# Stepwise changes to an antibody Fv against a putative DNA-binding protein

Target, a putative DNA-binding protein: MKHPLDNKTVDWCEEEFKSHIAIFERFAKVIQVVRTTPVATTREVQKKALPDLSRRSVQRYIKELIDAGYLKRHEKKDPMGTRLYPTEKVNELLGGAA

Starting Fv, numbered sequentially along each chain: VH: EVKLLESGPGLVQPSQTLSLTCTVSGFSLTDYGVSWVRQPPGKGLEWIAAIGYDGDKEYNSALKSRLSINRDTSKSQVFLKMNSLQTEDTAIYFCTREKGMYGFEYWGPGTMVTVSS VL: DIQMTQSPPSLSASLGDKVTITCQASQDISIELAWYQQKPGKAPRQLIRYVTILSLGTPSRFSGSGSGRDFSFSISNVASEDIASYYCLQDQEPFTFGAGTKLEIK

In silico complex, binder last:
Amino acid sequence: MKHPLDNKTVDWCEEEFKSHIAIFERFAKVIQVVRTTPVATTREVQKKALPDLSRRSVQRYIKELIDAGYLKRHEKKDPMGTRLYPTEKVNELLGGAA
Amino acid sequence: EVKLLESGPGLVQPSQTLSLTCTVSGFSLTDYGVSWVRQPPGKGLEWIAAIGYDGDKEYNSALKSRLSINRDTSKSQVFLKMNSLQTEDTAIYFCTREKGMYGFEYWGPGTMVTVSS
Amino acid sequence: DIQMTQSPPSLSASLGDKVTITCQASQDISIELAWYQQKPGKAPRQLIRYVTILSLGTPSRFSGSGSGRDFSFSISNVASEDIASYYCLQDQEPFTFGAGTKLEIK
Repeated sequence: MKHPLDNKTVDWCEEEFKSHIAIFERFAKVIQVVRTTPVATTREVQKKALPDLSRRSVQRYIKELIDAGYLKRHEKKDPMGTRLYPTEKVNELLGGAA
Repeated sequence: EVKLLESGPGLVQPSQTLSLTCTVSGFSLTDYGVSWVRQPPGKGLEWIAAIGYDGDKEYNSALKSRLSINRDTSKSQVFLKMNSLQTEDTAIYFCTREKGMYGFEYWGPGTMVTVSS
Repeated sequence: DIQMTQSPPSLSASLGDKVTITCQASQDISIELAWYQQKPGKAPRQLIRYVTILSLGTPSRFSGSGSGRDFSFSISNVASEDIASYYCLQDQEPFTFGAGTKLEIK
């Protein structure tokens, strides 16, 4: 029988967990802003959800949410960036799951 | 299968313009950004330019005045142009793909560029 | 412009050792830091992203820690296949590699 702390090959250190939580919070903030902002562009998402990140970093989080089916882009370009809106998957997660 | 392949001239002379092409397959340039990273012989990695999935461009500030990055999304190609070459620009040049928040997961094999008289 | 100060520039280790490499950012970059391995003549390979998260296929003996400006990368139980150069990369704005650390096995 192995010692519980010695047997953990998964990094249970608080720093690894903090990284995963920080990433989750960033996704959650983006979804929240897109849900609650009538015209949610990349610039609005950066300003309201992720003000400490560069525009390119924010675009990376947005792209992941689009690929996962939570957000979609408006086909028409906007000077302040592509307009975003939530999909039904957001309702299933946050509104329709009850 | 995601692939990136660099092509370029191999040998160029000082003061000339370098033109490199990254040909990609297995993904669309409208979905993923591409960066160029170089490595002089025996030295470290240096990021030099990127073009995002939306066409936004970024350059290493020390090199910006000599660089131009462009793409042709219909041909799945990214282009790098570097003016006023010097011997210090001798390096292996890689193109690499950025996937969302996973960073540079896919790299080309690199192409050697030698700047010499 | 964000500068990354990586140390040491080289390491020599015995098989089974634990080694640690550090990077310091010139400004707060939160968790926007990754670690790359490059074997001679090959393209770099990402090992760790967001400071601590192992990329697919990265052995569990690799680990990362830190936040803000000060970051560490460790290899426990160093093996012969770990002979490589290692680079940190900040990707907050836009991208900066550390100068690299060459790992040799005695």

All structures and outcomes here are computed, and none rests on a binding measurement.

## Step 1. Heavy-chain D56W and E98D, light-chain E32L

With these three changes, the Fv is predicted to bind far more weakly than the starting design, which remains the reference. In the reference, heavy-chain Asp56 makes a backbone hydrogen bond to target Arg56, while heavy-chain Glu98 and light-chain Glu32 form salt bridges with target Arg60 and Arg26, respectively. The variant cannot be placed reliably. Removing two carboxylates and shortening a third plausibly weakens the match to these arginines.

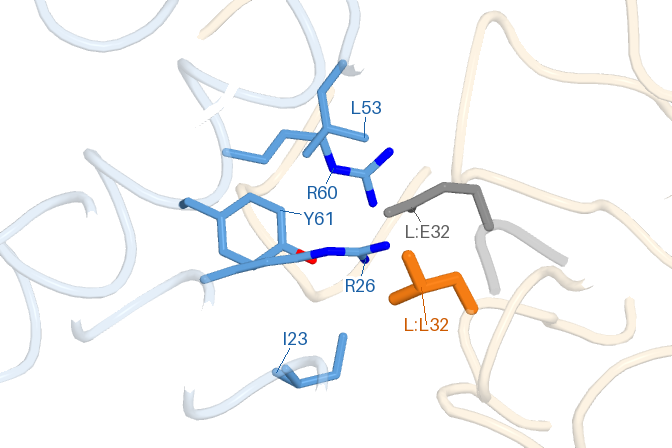
Light-chain E32L near target Arg26, Leu53 and Tyr61, with the old side chain gray, the new one orange and target residues blue. The close-ups each come from a single predicted structure, whose polar contacts are dashed; the discussion ignores those that don't recur across predictions.

## Step 2. Heavy-chain D31Q, light-chain E32Y and D91E

This combination ranks far lower and is dropped. It alters heavy-chain Asp31, whose backbone bonds to target Lys63, light-chain Asp91, whose backbone bonds to target Ser57 and Arg60, and again light-chain Glu32. No dependable binding mode emerges, and the three effects cannot be separated.

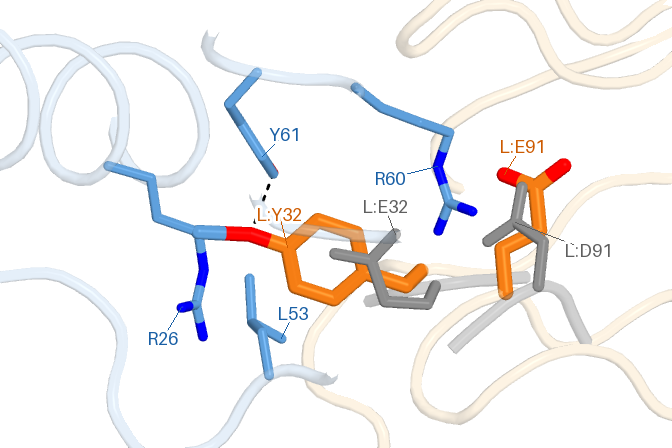
Light-chain E32Y and D91E with target Arg26, Leu53, Arg60 and Tyr61.

## Step 3. Heavy-chain K57F and G100Y, light-chain I31L

The variant ranks about level with the reference and is not kept. Heavy-chain Tyr100 in CDR-H3 lies against target Arg60, Tyr61 and Glu64 and hydrogen-bonds to Tyr61, where glycine offered little. However, light-chain Leu31 gives up the close fit of isoleucine against target Ile23 and Arg26, and heavy-chain Phe57 finds no lasting partner. Gains and losses may cancel.

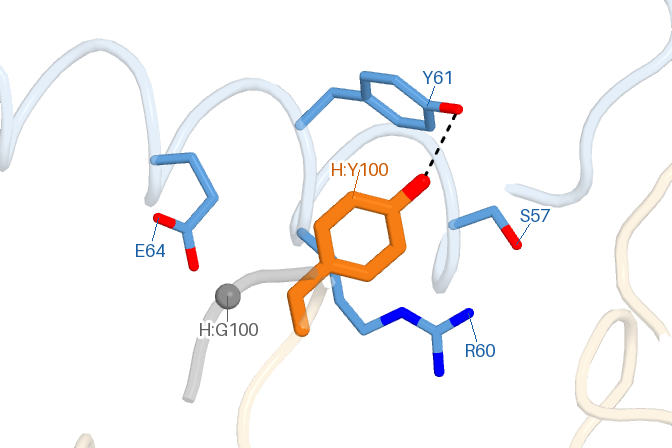
Heavy-chain G100Y with target Ser57, Arg60, Tyr61 and Glu64.

## Step 4. Light-chain E32Y

Alone, this change gives a far poorer predicted binder and is discarded. Glu32 in CDR-L1 pairs with target Arg26 and rests against target Leu53; with tyrosine, the complex has no well-defined arrangement. Loss of the charge, perhaps compounded by the ring's bulk, is the likely cause and could also account for steps 1 and 2.

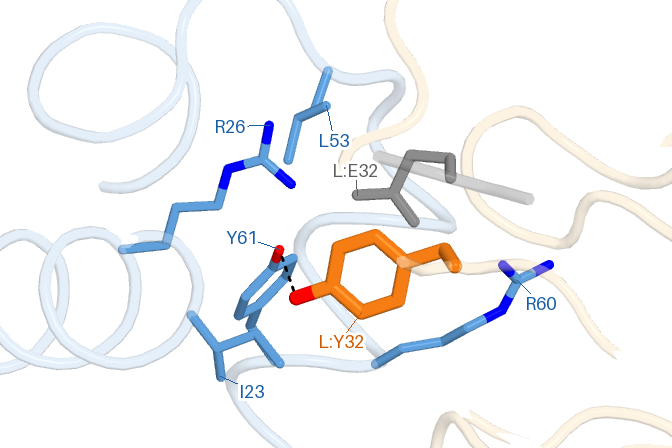
Light-chain E32Y with target Ile23, Arg26, Leu53, Arg60 and Tyr61.

## Step 5. Heavy-chain T30L

Predicted binding is essentially unchanged, so threonine stays. This CDR-H1 position goes from grazing target Arg73 to hydrogen-bonding with it through the backbone. Such a bond does not use the leucine side chain, which seems to add little.

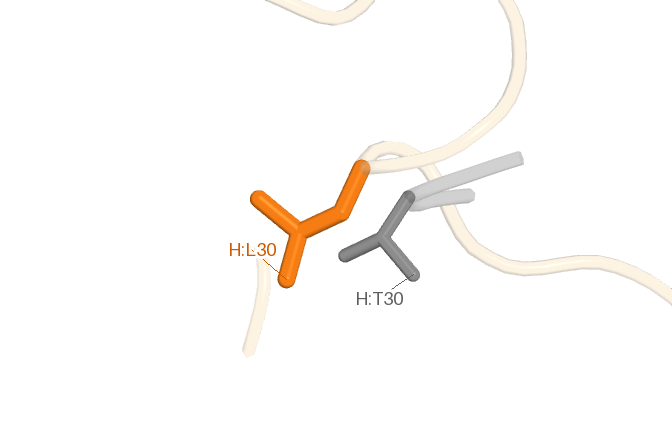
Heavy-chain T30L, with no target residue close enough to be drawn.

## Step 6. Heavy-chain D56L and E58Y

This CDR-H2 pair is expected to bind about as well as the reference and is not adopted. Heavy-chain Leu56 loses the backbone bond to target Arg56, while heavy-chain Tyr58 still leans on that arginine but cannot form the salt bridge. These two acids appear dispensable, although a new bridge between light-chain Glu32 and target Arg60 may compensate.

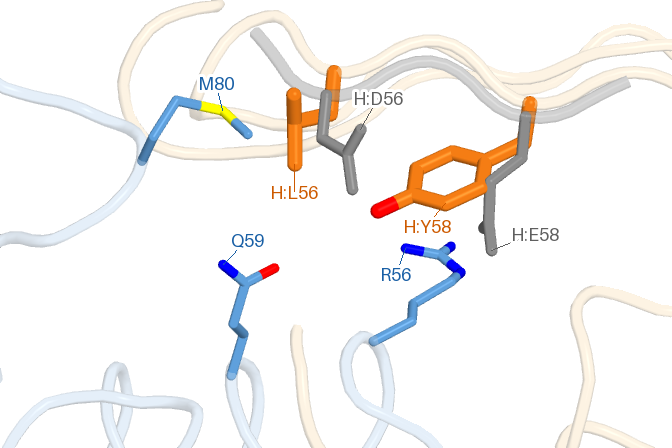
Heavy-chain E58Y and D56L with target Arg56, Gln59 and Met80.

## Step 7. Light-chain D91Q

The Fv with this change is predicted to bind more tightly and becomes the reference. Gln91 in CDR-L3 keeps the backbone hydrogen bonds to target Ser57 and Arg60 and now also lies against Arg60. Heavy-chain Met101 gains contact with the same arginine, while light-chain Tyr50 loses its hydrogen bond to target Tyr61. The longer, neutral side chain may improve the fit around Arg60 enough to outweigh the lost charge.

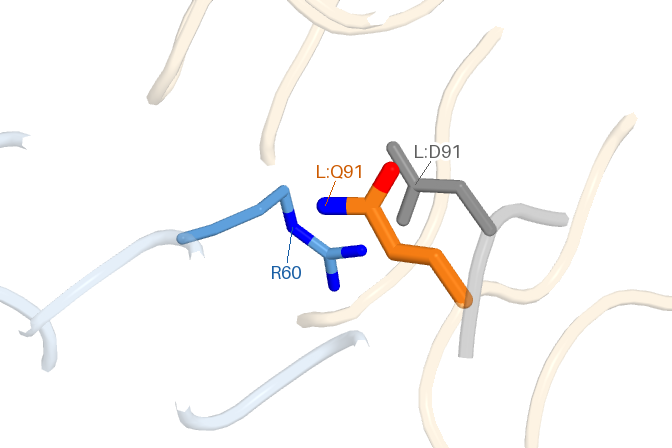
Light-chain D91Q beside target Arg60.

## Step 8. Light-chain P94A and F95V

These changes leave the ranking about the same and are not retained. Both original CDR-L3 residues only brush the target, Pro94 near its Ser54 and Ser57, and Phe95 near its Arg56 and Arg60. Alanine stays marginal and valine makes no consistent contact, so there seems to be little to lose in this reference.

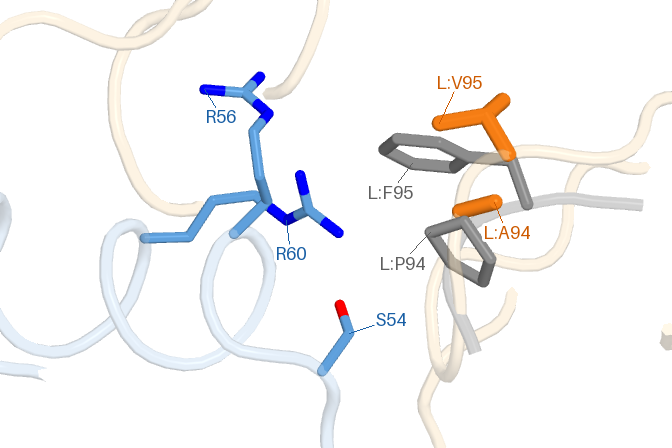
Light-chain P94A and F95V with target Ser54, Arg56 and Arg60.

## Step 9. Light-chain S30L and E93L

The double leucine variant is expected to be a much weaker binder and is set aside. In the reference, light-chain Ser30 hydrogen-bonds to target Arg26, and light-chain Glu93 skims target Asp52 and Ser54. The variant's placement is uncertain. Leucines may suit this polar edge poorly, though neither change is tested alone.

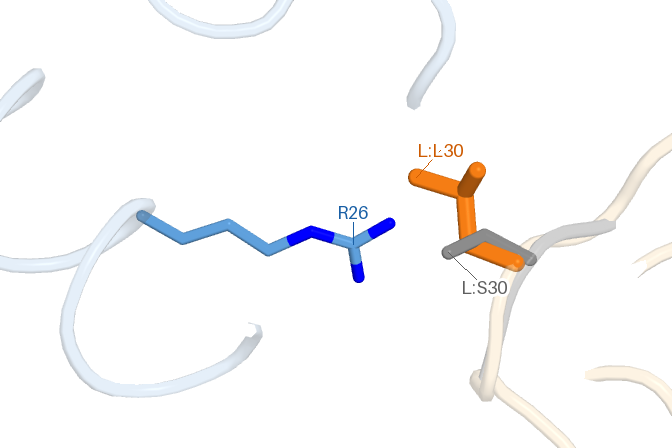
Light-chain S30L near target Arg26, with the variant laid onto the earlier design's pose.

## Step 10. Heavy-chain G100Y, light-chain Y50P

The pair ranks far lower, and the reference stands. Light-chain Tyr50 in CDR-L2 covers target Ile23 and makes a backbone hydrogen bond to target Ser19, whereas the variant settles into no convincing orientation. Proline removes the ring and constrains the backbone. It is the likelier cause, since heavy-chain G100Y is tolerated in step 3, albeit alongside different changes.

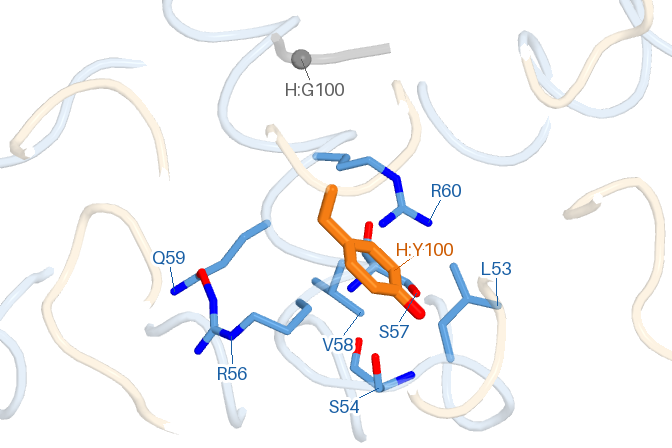
Heavy-chain G100Y near target Arg56, Ser57, Gln59 and Arg60, with the variant laid onto the earlier design's pose.

## Step 11. Heavy-chain G52Y and G100A, light-chain S30H

Together these make a better predicted binder, and all three are carried forward. Heavy-chain Tyr52 rests against target Arg56 and heavy-chain Ala100 against target Lys63, where the glycines scarcely reached the target. Light-chain His30 trades serine's bond to target Arg26 for one to the backbone of target Asp52, and also lies against that residue and its neighbor Leu53. The added surface probably outweighs the lost salt bridge between heavy-chain Glu58 and target Arg56, but no single change can be credited.

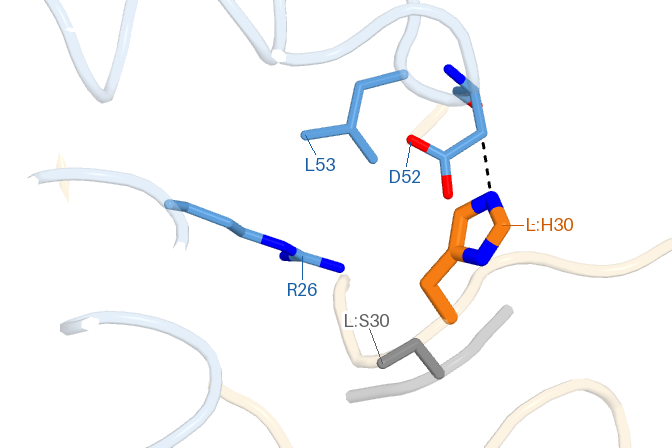
Light-chain S30H with target Arg26, Asp52 and Leu53.

## Step 12. Heavy-chain Y53F

Predicted affinity hardly moves, and tyrosine is kept. Phenylalanine preserves the contacts of this CDR-H2 ring with target Lys63 and Arg73 but loses the hydrogen bond to Arg73. The hydroxyl therefore appears to contribute little.

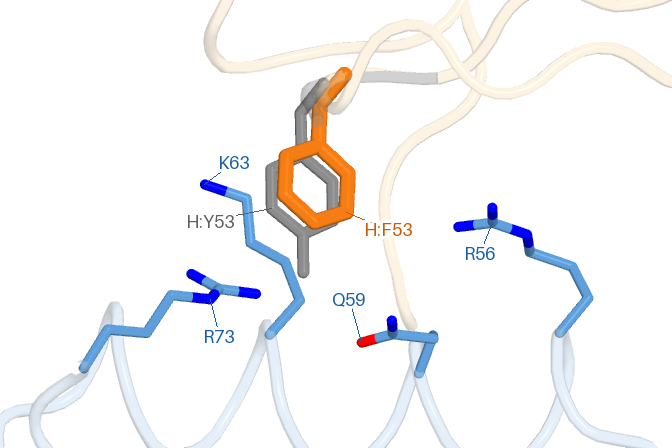
Heavy-chain Y53F with target Arg56, Gln59, Lys63 and Arg73.

## Step 13. Light-chain E32Y and F95H

The variant is predicted to bind far more weakly and is dropped. In the reference, light-chain Glu32 bridges to target Arg26 and hydrogen-bonds to target Tyr61, and light-chain Phe95 now lies against target Arg60. No reliable complex is obtained. Given step 4, E32Y could explain this by itself, leaving the effect of F95H unknown.

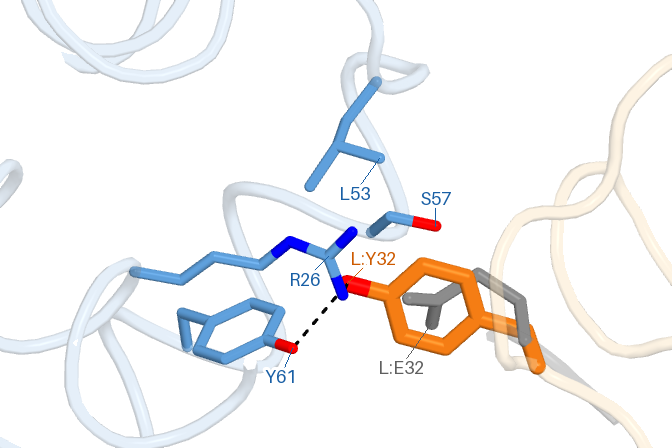
Light-chain E32Y with target Arg26, Leu53, Ser57 and Tyr61.

## Step 14. Heavy-chain M101L, light-chain T52A

This design is expected to be a stronger binder and becomes the reference. Heavy-chain Leu101 keeps methionine's contacts with target Phe27, Arg60, Tyr61 and Glu64, losing Ile23. Light-chain Ala52 still touches target Glu15 but gives up threonine's hydrogen bonds to target Glu16 and Ser19. Nearby, light-chain Leu54 gains a backbone bond to target Glu16.

Because both changed residues lose contacts, the contacts do not readily explain the gain. Leucine's lower flexibility, or a closer seating of CDR-L2 permitted by alanine, may contribute.

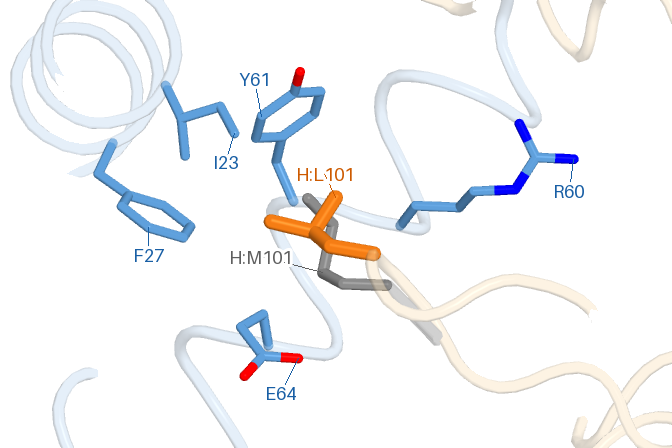
Heavy-chain M101L with target Ile23, Phe27, Arg60, Tyr61 and Glu64.

## Step 15. Heavy-chain Y52E and L101Y

The result is a far poorer predicted binder, and neither change is kept. Heavy-chain Glu52 makes only glancing contact with target Arg56 and Arg60, forming no salt bridge to replace the ring's packing. Heavy-chain Tyr101 reaches target Ile23 and Glu64 but loses target Phe27, Arg60 and Tyr61, suggesting that it fits poorly where leucine sat. Heavy-chain Asp54 also loses its bridge to target Arg56. Either change may be responsible.

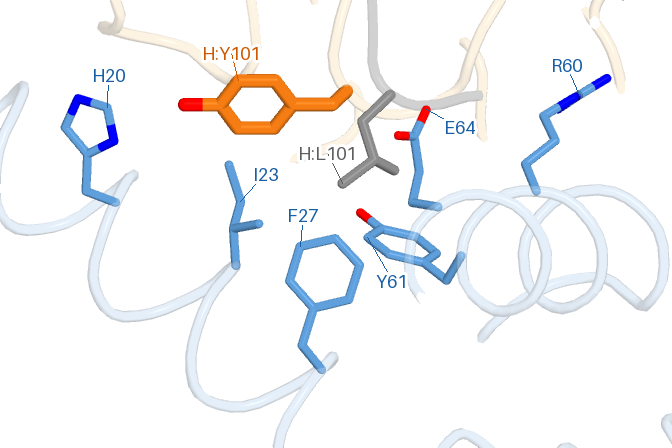
Heavy-chain L101Y with target Ile23, Phe27, Arg60, Tyr61 and Glu64.

## Step 16. Heavy-chain D56E, light-chain L54R and Q92H

The three changes rank on a par with the reference and are not adopted. Heavy-chain Glu56 keeps aspartate's salt bridges to target Arg55 and Arg56. Light-chain Arg54 still lies against target Trp12 and adds a bridge to target Glu16. Light-chain His92, however, loses glutamine's hydrogen bonds to target Ser57 and the backbones of target Asp52 and Ser54, which may offset that addition.

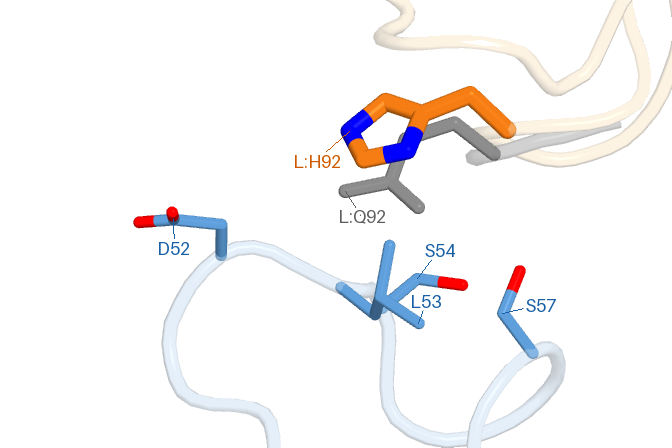
Light-chain Q92H with target Asp52, Leu53, Ser54 and Ser57.

## Step 17. Heavy-chain F104L, light-chain L54R and F95Y

Predicted binding is about the same, so the reference is retained. Heavy-chain position 104 has no stable contact with the target in either form. Light-chain Arg54 again bridges to target Glu16, and light-chain Tyr95 exchanges packing against target Arg60 for a hydrogen bond. The new polar contacts bring no net gain, possibly because they only replace bonds to water.

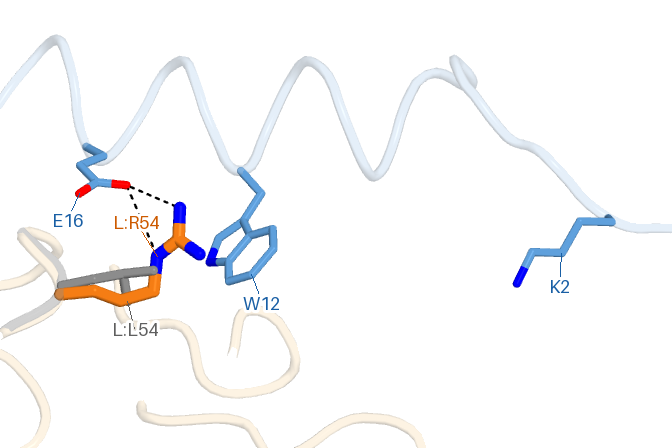
Light-chain L54R with target Lys2, Trp12 and Glu16.

## Final design and target preferences

The best design is that of step 14, which ranks far higher than the start and has a confidently predicted interface. It carries heavy-chain G52Y, G100A and M101L and light-chain S30H, T52A and D91Q.

Final sequence: VH: EVKLLESGPGLVQPSQTLSLTCTVSGFSLTDYGVSWVRQPPGKGLEWIAAIYYDGDKEYNSALKSRLSINRDTSKSQVFLKMNSLQTEDTAIYFCTREKALYGFEYWGPGTMVTVSS VL: DIQMTQSPPSLSASLGDKVTITCQASQDIHIELAWYQQKPGKAPRQLIRYVAILSLGTPSRFSGSGSGRDFSFSISNVASEDIASYYCLQQQEPFTFGAGTKLEIK

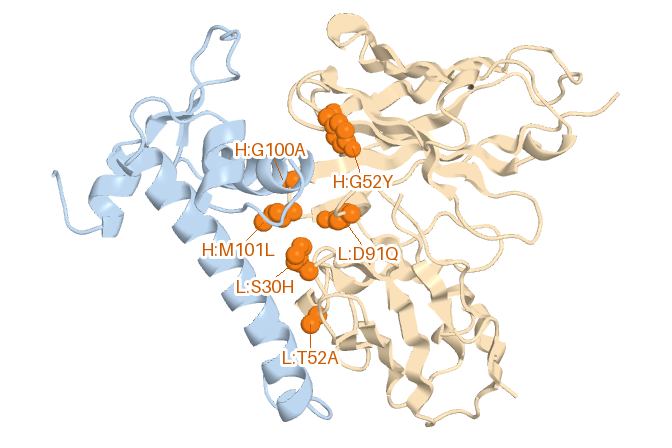
The final complex, with the target pale blue, the binder pale orange and side chains that differ from the start shown as orange spheres.

The predictions favor a binder that meets the target's arginines with both charge and close packing. The clearest requirement is light-chain Glu32, facing target Arg26 and Tyr61. Target Arg60 pairs with heavy-chain Glu98 and is better served by glutamine than aspartate at light-chain 91. Target Arg56 takes a ring at heavy-chain 52, flanked by heavy-chain Asp54 and Asp56, while heavy-chain 53 accepts tyrosine or phenylalanine against target Lys63 and Arg73.

On evidence from combined changes, the predictions also favor leucine at heavy-chain 101 against target Phe27 and Tyr61, and alanine at heavy-chain 100 and light-chain 52. Light-chain Tyr50 covers target Ile23, and the polar light-chain His30 and Gln92 hydrogen-bond to the target's Asp52 to Ser54 loop.

Replacing light-chain Glu32 with a bulky neutral residue is the main thing to avoid. Proline at light-chain 50, leucines at light-chain 30 and 93, and heavy-chain Glu52 with Tyr101 are also disfavored, though tested only in combination. An extra hydrogen bond or salt bridge at the rim does not by itself promise tighter predicted binding.